# Reading an antibody interface on an AP2 domain-containing protein

A phenylalanine sits on a loop of our target, an AP2 domain-containing protein from Hylemonella gracilis. Beside it run a strand bearing an arginine and a helix bearing a tryptophan among charged residues. The binder is an antibody Fv with a heavy chain (HC) and a light chain (LC).

Target: MNIHLENAFPVGKYLVSPLTRQTESGRYTAHVSIRSGRGQATHDRVLGFFPEFGTRESALQYAAVEGQRWLSQRHCNA

Starting antibody: VH: EVKLVESGGDLVKPGGSLKLSCAASGFTFSDYHMSWVRQTPDKRLEWVATILRDGSGSYYPDSVKGRFTISRDNAKNTLYLQIDSLKSEDTAIYFCARGMGSGYFDYWGQGTSVTVSS VL: DIVMTQSPATLSVTPGDRVSLSCRASQTIDDNLHWYQQKSHESPRLLIKFADELESGIPSRFSGSGSGSDFTLSINSVEPEDVGVYYCQNRYSGSYTFGGGTKLEIK

This is the structural model for those sequences.
């Protein structure tokens, strides 16, 4: 797990932190940590995504976009 | 309202092929990953395919890989599942499901029935 | 792949009972555990996401708990309309996996 503060950004009341990890084959996974709350009341949820990438940067960019979309979609009408 | 309507289920022979469709409405279809999940006669649920929102990637469990092909037409708000080399164990109700991220399914269609019988 | 094991297979109850349904994962999955209800002749319906978050529109008598590998769905006062099969589900590493289901029925 590779959390970098420079990759984290706010979306409303949430902090979105893209994450990546190198697999044994040398590719990169894409995950995002979504933090809500503050102090002792924070919740972190980590979402993993299907694609793997050839570079760390591509995985982090994908995770950032998907994290924002997930937040938008969970607040849309059902 | 979100609505998913599957069609194309049928009675087919082993080795045959079938194409299922799912018509989506009530939401921006191109914003969501979509999946097929089947329910076998013993009531077990089994994921069989997922396609990313833009169609750039498709994913399958080993049990159907190479025989099943998921696709989508975002202009027509339609999801497809091509099922080839059908086996008796493919007998199931096939559900179209809307994905929330890559974690869970928040809306399901009513299903279409596929029976593989000699 | 992760194996999801649900118990009991069938649970027979009286309306008003408090019940608990178990789902156990073969490895830790943090809170990536979701619950669905399927009534007779219907498609599954999402009840709970991320172990304990109730989906909008689901009655408050439903609740979820657990983390890691042991999870529980609770109904604090069963109503006749709750009859059906309950499935747990996770996605880890690229596969969605479902438990075998627990059938809830009224005595």
């Amino acid at each position: 797990m590779n959390i970098h503060l420079e990759n984290a950004f706010p979306v409303g009341k949430y902090l979105v932190s893209p994450l990546t990890r190198q697999t044994e084959s040398g590719r990169y996974t894409a995950h995002v940590s979504i933090r809500s709350g503050r102090g002792q009341a924070t919740h972190d949820r980590v979402l993993g995504f299907f694609p793997e990438f050839g570079t760390r940067e591509s995985a982090l960019q994908y995770a950032a976009v998907e994290g924002q979309r997930w937040l938008s979609q969970r607040h849309c009408n059902a | 309202e979100v609505k998913l309507v599957e069609s194309g289920g049928d009675l087919v022979k082993p080795g045959g092929s079938l194409k299922l469709s799912c018509a989506a409405s009530g939401f921006t279809f191109s914003d969501y990953h979509m999946s097929w999940v089947r329910q076998t006669p013993d009531k077990r649920l089994e994921w069989v395919a997922t396609i990313l929102r833009d169609g750039s990637g498709s994913y399958y469990p080993d049990s159907v890989k190479g025989r099943f092909t998921i696709s989508r037409d975002n202009a027509k708000n339609t999801l497809y599942l091509q099922i080839d080399s059908l086996k008796s164990e493919d007998t199931a109700i096939y559900f179209c499901a809307r994905g929330m991220g890559s974690g869970y399914f928040d809306y399901w269609g009513q299903g279409t029935s596929v029976t593989v019988s000699s | 792949d992760i194996v999801m094991t649900q118990s009991p297979a069938t649970l027979s109850v009286t309306p008003g009972d408090r019940v608990s349904l178990s789902c156990r994962a073969s490895q830790t999955i943090d809170d990536n555990l979701h619950w669905y209800q399927q009534k007779s002749h219907e498609s599954p319906r999402l009840l709970i996401k991320f172990a304990d978050e109730l989906e909008s529109g689901i009655p408050s008598r439903f609740s979820g708990s657990g983390s890691g590998s042991d999870f529980t769905l609770s109904i604090n006062s069963v109503e006749p309309e709750d009859v059906g099969v309950y499935y747990c589900q996770n996605r880890y590493s690229g596969s969605y996996t479902f438990g075998g289901g627990t059938k809830l029925e009224i005595k």

Nothing here is measured: structures and binding effects alike are computational predictions. Numbering is sequential along each chain, and residues without an HC or LC label belong to the target.

Initially, both chains surround Phe50, while HC loops meet the helix and acidic LC residues meet Arg45. Each design mutates the best so far, the incumbent, and is compared with it.

## HC R53Y and HC M100F

Q: HC Arg53 in CDR-H2 forms a salt bridge with Glu66 and lies against the like-charged Arg69. HC Met100 in CDR-H3 rests on Gln73 and Arg74. What if both become aromatic?

A: Computed binding goes down sharply, and the antibody cannot be placed reliably. Tyrosine cannot form the salt bridge, a possible cause, but the two mutations are not separated.

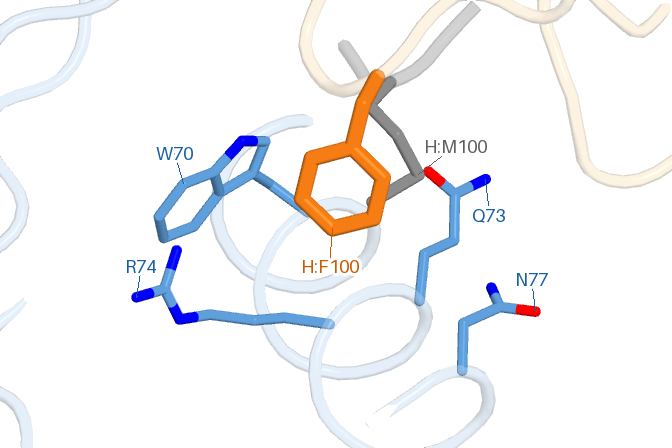
HC M100F near Trp70, Gln73, Arg74 and Asn77, with the old side chain gray, the new one orange and target residues blue. Dashes in these pictures mark polar contacts in a single prediction; the text follows the consensus of the predictions, so the two can differ.

## LC G94S and LC S95P

Q: In CDR-L3, LC Gly94 grazes Phe50 and LC Ser95 has no lasting contact. How do serine and proline fare?

A: The design ranks far lower, with no dependable model of the complex. Both mutations restrict the backbone, proline especially, which may distort the loop.

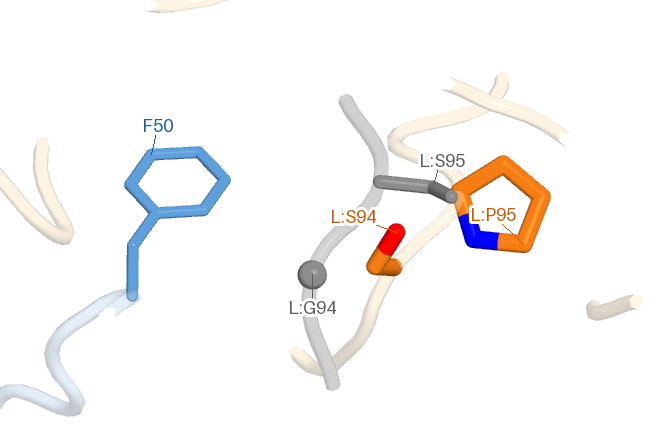
LC G94S and LC S95P beside Phe50.

## HC Y32F and HC G101L

Q: HC Tyr32 in CDR-H1 leans on Gln73, and HC Gly101 in CDR-H3 brushes Trp70. What comes of making both more hydrophobic?

A: The pair is computed to be unfavorable. HC Leu101 reaches Trp70, and LC Asn32 gains a hydrogen bond to the Val46 backbone. However, HC Phe32 only skims Gln73, HC Met100 leaves Arg74, and LC Asp52 loses its salt bridge with Arg45. Added bulk may displace neighboring contacts.

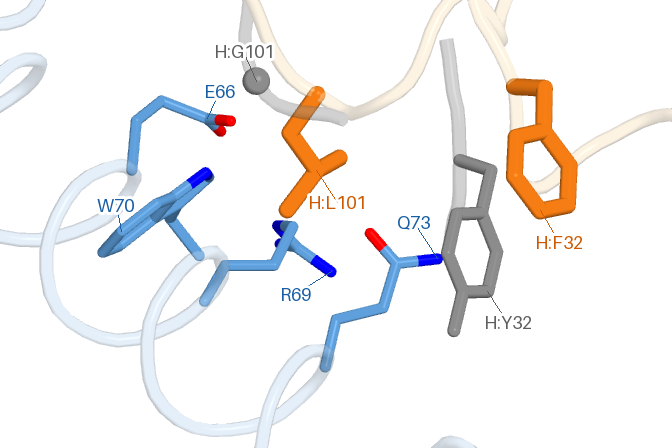
HC G101L and HC Y32F near Glu66, Arg69, Trp70 and Gln73.

## HC T50I and HC Y59M

Q: HC Thr50 and HC Tyr59 in CDR-H2 both press against Phe50. What do isoleucine and methionine do there?

A: They rank much lower, leaving the binding arrangement uncertain. Phe50 may need a particular pocket shape that hydrophobicity alone cannot supply.

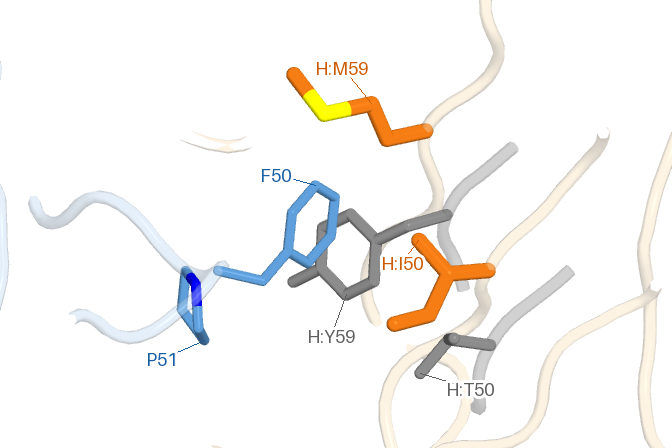
HC Y59M and HC T50I beside Phe50 and Pro51.

## HC R53Y and LC R91Q

Q: HC Arg53 pairs with Glu66. LC Arg91 in CDR-L3 touches Phe50 and hydrogen-bonds to the Gly48 backbone. What if both charges go?

A: This is computed to be strongly unfavorable, and no trustworthy complex emerges. Suspicion falls again on R53Y, though R91Q could contribute. The starting design remains the incumbent.

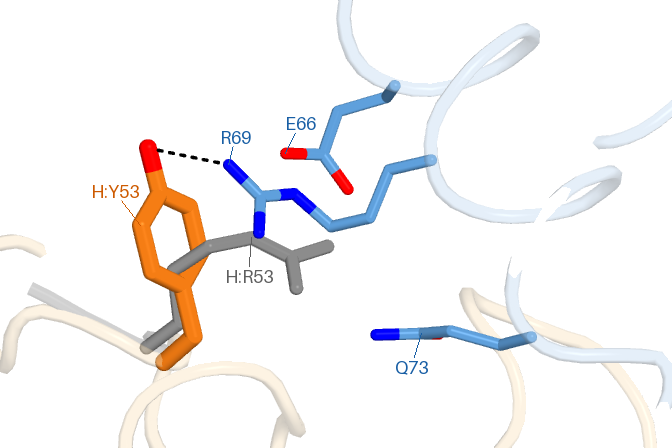
HC R53Y near Glu66, Arg69 and Gln73.

## LC R91F and LC G94S

Q: LC Arg91 contacts Gly48 and Phe50, while LC Gly94 lies at the fringe of Phe50. What happens with phenylalanine and serine?

A: Computed binding goes up, and both mutations enter the incumbent. LC Phe91 sits against Phe50 without the Gly48 hydrogen bond, LC Ser94 stays peripheral, and the LC Asp52 salt bridge with Arg45 disappears. An aromatic ring plausibly suits this hydrophobic pocket better than a charge, though neither mutation is isolated. Serine being acceptable here also points to proline as the earlier problem.

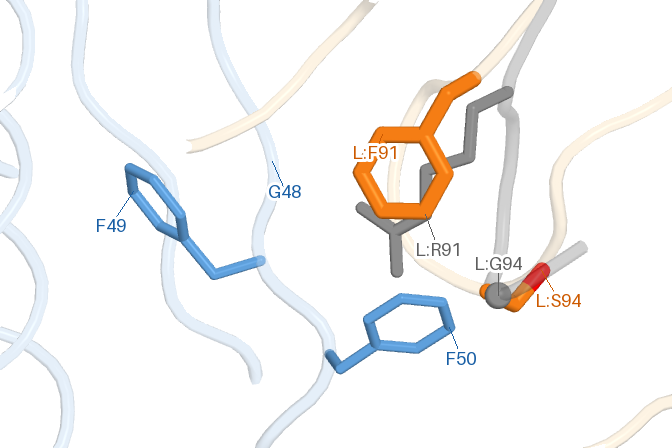
LC R91F and LC G94S near Gly48, Phe49 and Phe50.

## HC H33W and LC S93V

Q: HC His33 in CDR-H1 lightly meets Tyr62 and Glu66, and LC Ser93 in CDR-L3 rests against Gly48. How do larger, greasier residues compare?

A: They rank lower. HC Trp33 contacts Phe49 and Phe50, and LC Ser94 settles against Phe50, but LC Val93 loses touch with the target. The added packing may not repay the loss at Gly48.

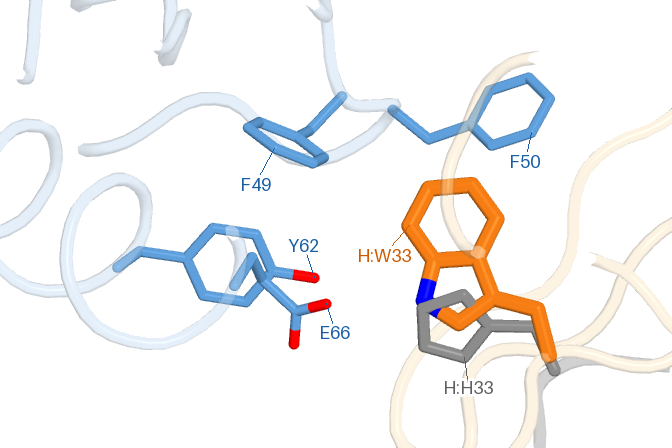
HC H33W near Phe49, Phe50, Tyr62 and Glu66.

## HC R98H, LC D30Y and LC Y92F

Q: HC Arg98 in CDR-H3 hydrogen-bonds to Asn77, and LC Asp30 in CDR-L1 has no regular partner. LC Tyr92 in CDR-L3 touches His31 and Val46 and shares a backbone hydrogen bond with Gly48. What does replacing all three do?

A: Computed binding is essentially unchanged, so the incumbent stays. LC Phe92 keeps those contacts, LC Tyr30 reaches Val46, and LC Phe91 adds Phe49. Meanwhile HC His98 lets go of Asn77, and HC Asp31, HC Tyr32 and HC Met100 lose interactions with Arg69, Gln73 and Arg74, respectively. Gains along the strand seem to offset losses along the helix.

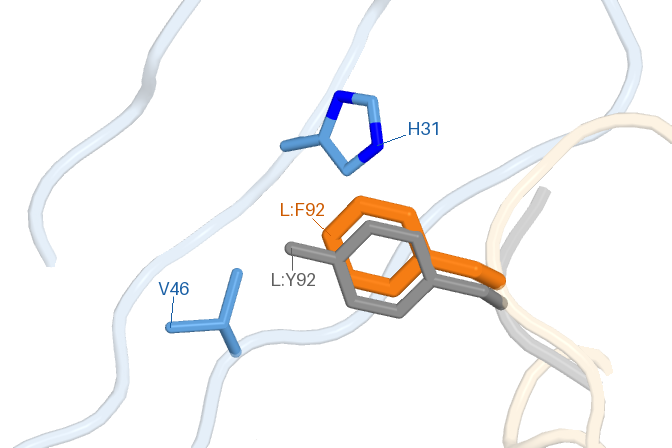
LC Y92F beside His31 and Val46.

## HC Y59V, HC R98K and LC D31S

Q: HC Tyr59 flanks Phe50, and HC Arg98 bonds to Asn77. LC Asp31 in CDR-L1 hydrogen-bonds to His43 and forms a salt bridge with Arg45. What follows from shrinking all three?

A: Computed binding goes down steeply, with no reliable placement. Losing the ring beside Phe50 or the charge facing Arg45 could each account for it.

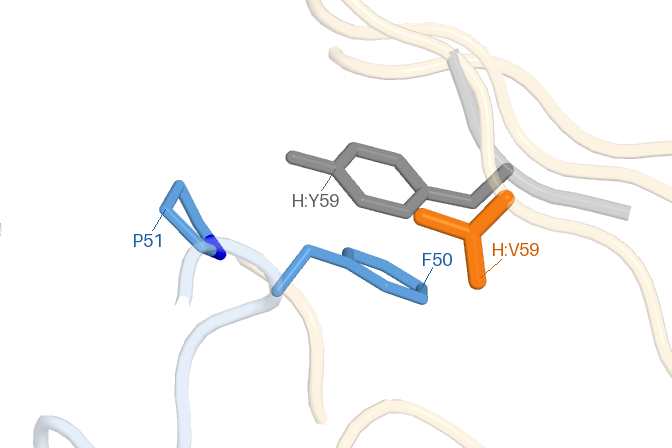
HC Y59V beside Phe50 and Pro51.

## HC G99L, HC M100F and LC D30N

Q: HC Met100 lies on Gln73 and Arg74, whereas HC Gly99 beside it and LC Asp30 make no consistent contact. How does this trio fare?

A: It is computed to be favorable, and all three mutations join the incumbent. HC Phe100 keeps Gln73 and Arg74 and adds Trp70, while HC Leu99 and LC Asn30 remain without steady partners. The broad ring probably covers the helix better, although the other mutations may help indirectly. Its earlier pairing with R53Y may have masked a benefit.

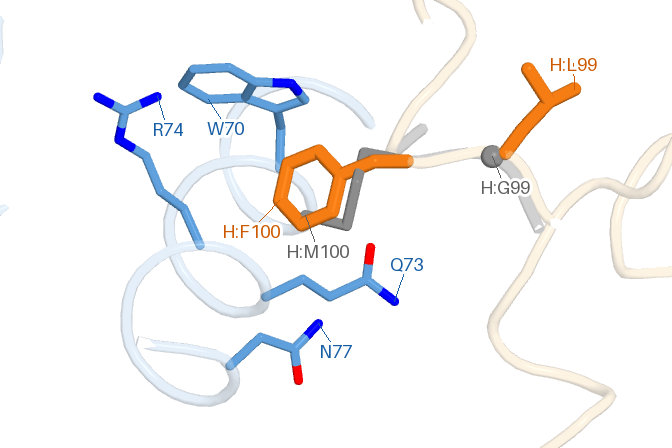
HC M100F and HC G99L near Trp70, Gln73, Arg74 and Asn77.

## HC R53Y and HC G103T

Q: HC Arg53 still meets Glu66 and Arg69, and HC Gly103 in CDR-H3 has no stable contact. What do tyrosine and threonine bring to this incumbent?

A: The design ranks lower. HC Tyr53 stays against Arg69 but loses the Glu66 salt bridge. HC Thr103 grazes Leu47 and Trp70, and HC Asp31 gains a backbone hydrogen bond with Arg69. The salt bridge appears to outweigh any relief from separating like charges.

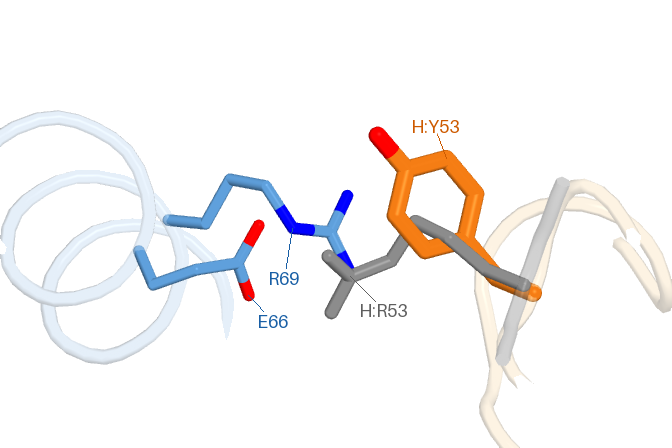
HC R53Y beside Glu66 and Arg69.

## HC H33K and HC S102R

Q: HC His33 skims Tyr62 and Glu66, and HC Ser102 in CDR-H3 skims Gly48 and Phe49. What about positive charges at both?

A: The combination is computed to be highly unfavorable, and the complex is poorly defined. Long charged side chains may be costly to bury near these aromatic residues.

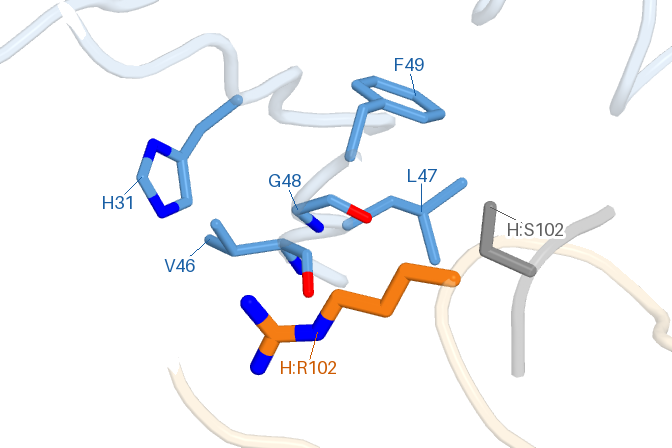
HC S102R near His31, Val46, Leu47, Gly48 and Phe49.

## HC R53Y, LC E53D and LC S93N

Q: HC Arg53 pairs with Glu66, and LC Glu53 in CDR-L2 with Arg45 and Arg74. LC Ser93 now lightly touches His31, Phe49 and Phe50. Where do these three mutations lead?

A: Computed binding goes down a long way. LC Asp53 keeps its salt bridges, but HC Tyr53 retains only Arg69, and LC Asn93 disengages. HC Asp31 gains a backbone hydrogen bond with Arg69, and LC Ser94 meets Phe50 and bonds to its backbone. Losing Glu66 probably contributes, but the contacts do not explain so large a drop.

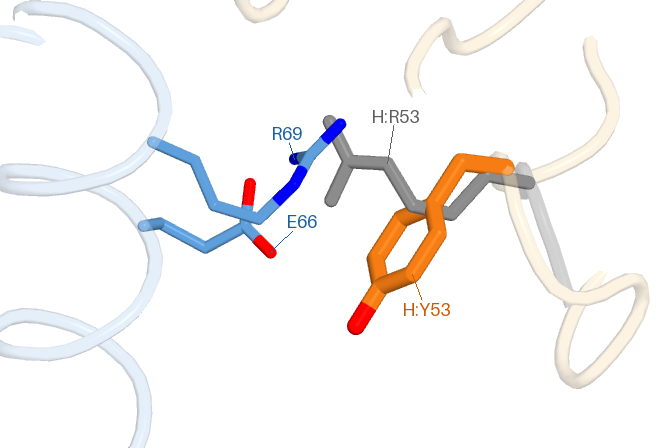
HC R53Y beside Glu66 and Arg69.

## HC Y59F and LC S94M

Q: HC Tyr59 rests against Phe50, which LC Ser94 only brushes. What if one loses its hydroxyl and the other becomes methionine?

A: The design ranks far lower. Both new residues contact Phe50, so the contacts offer no clear explanation. The hydroxyl may matter, or methionine may crowd the pocket.

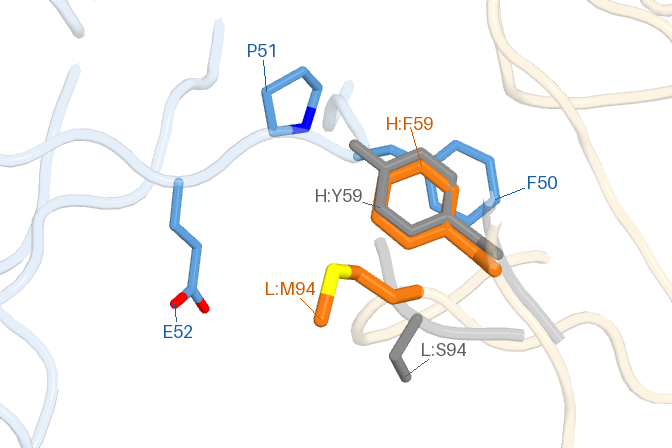
HC Y59F and LC S94M near Phe50, Pro51 and Glu52.

## HC Y59R and LC S94A

Q: At those same positions, one against Phe50 and one at its edge, how do arginine and alanine compare?

A: They are computed to be very unfavorable, with no credible binding arrangement. Every replacement of HC Tyr59 accompanies a large loss, suggesting that both ring and hydroxyl matter, though none is tested alone.

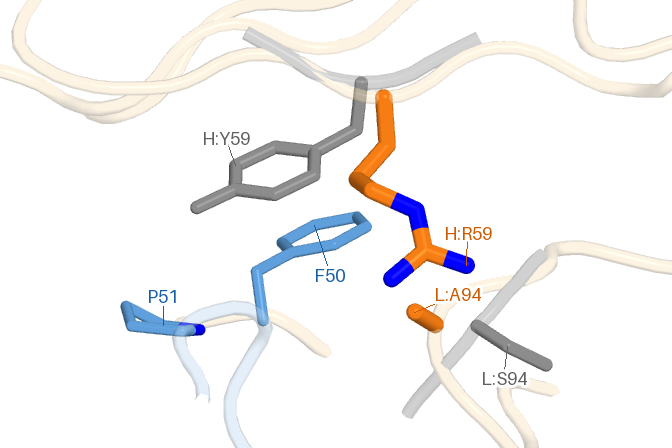
HC Y59R and LC S94A beside Phe50 and Pro51.

## HC F100I and LC E53Y

Q: HC Phe100 covers Trp70, Gln73 and Arg74, while LC Glu53 forms salt bridges with Arg45 and Arg74. What do isoleucine and tyrosine make of this patch?

A: Computed binding goes down drastically, and the antibody's position is unresolved. Branched isoleucine may fit the helix poorly, and tyrosine cannot balance the arginines' charge.

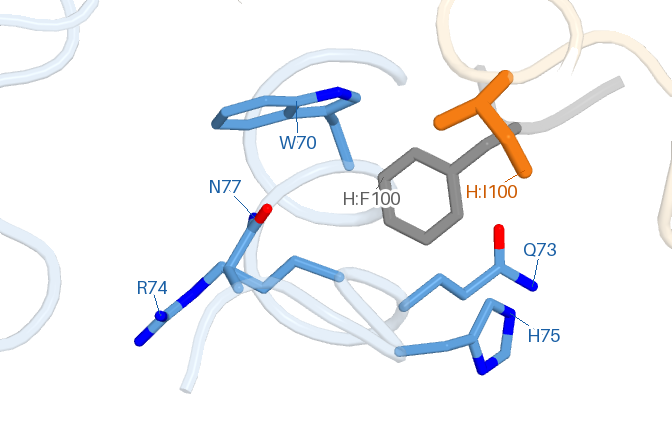
HC F100I near Trp70, Gln73, Arg74, His75 and Asn77.

## The overall best design

The best design carries HC G99L, HC M100F, LC D30N, LC R91F and LC G94S. It ranks far higher than the start, with moderate confidence in its predicted interface.

Final antibody: VH: EVKLVESGGDLVKPGGSLKLSCAASGFTFSDYHMSWVRQTPDKRLEWVATILRDGSGSYYPDSVKGRFTISRDNAKNTLYLQIDSLKSEDTAIYFCARLFGSGYFDYWGQGTSVTVSS VL: DIVMTQSPATLSVTPGDRVSLSCRASQTINDNLHWYQQKSHESPRLLIKFADELESGIPSRFSGSGSGSDFTLSINSVEPEDVGVYYCQNFYSSSYTFGGGTKLEIK

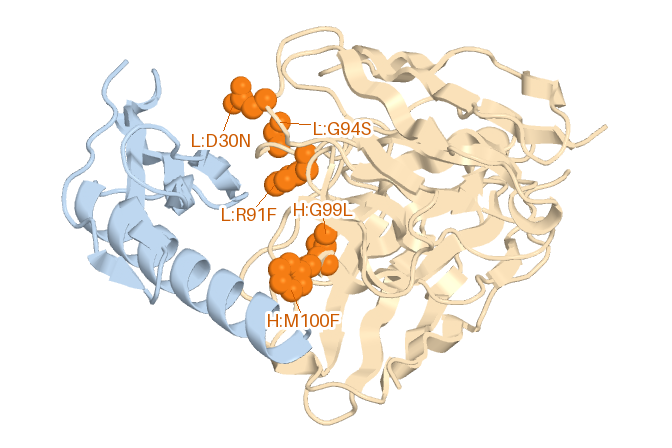
The final complex, with the target pale blue, the antibody pale orange and side chains that differ from the start as orange spheres.

## What this target wants

The predictions favor a largely aromatic pocket for Phe50, built from HC Trp47, HC Thr50, HC Tyr59, LC Phe91 and LC Tyr96. They also favor rings on the neighboring surfaces: HC Phe100 over Trp70, Gln73 and Arg74, HC Tyr32 at Gln73, LC Phe50 against Arg45, Leu47 and Trp70, and LC Tyr92 at His31.

Around these, they favor complementary charges: HC Arg53 for Glu66, LC Asp31 for Arg45, and an acid at LC position 53 for Arg45 and Arg74.

Since mutations always come in groups, the cautions are inferences. The predictions argue most consistently against replacing HC Arg53 with tyrosine or altering HC Tyr59. They also discourage proline at LC position 95, replacing LC Ser93, and adding bulk or positive charge at HC positions 33 and 101 to 103. Extra contacts alone do not ensure better computed binding.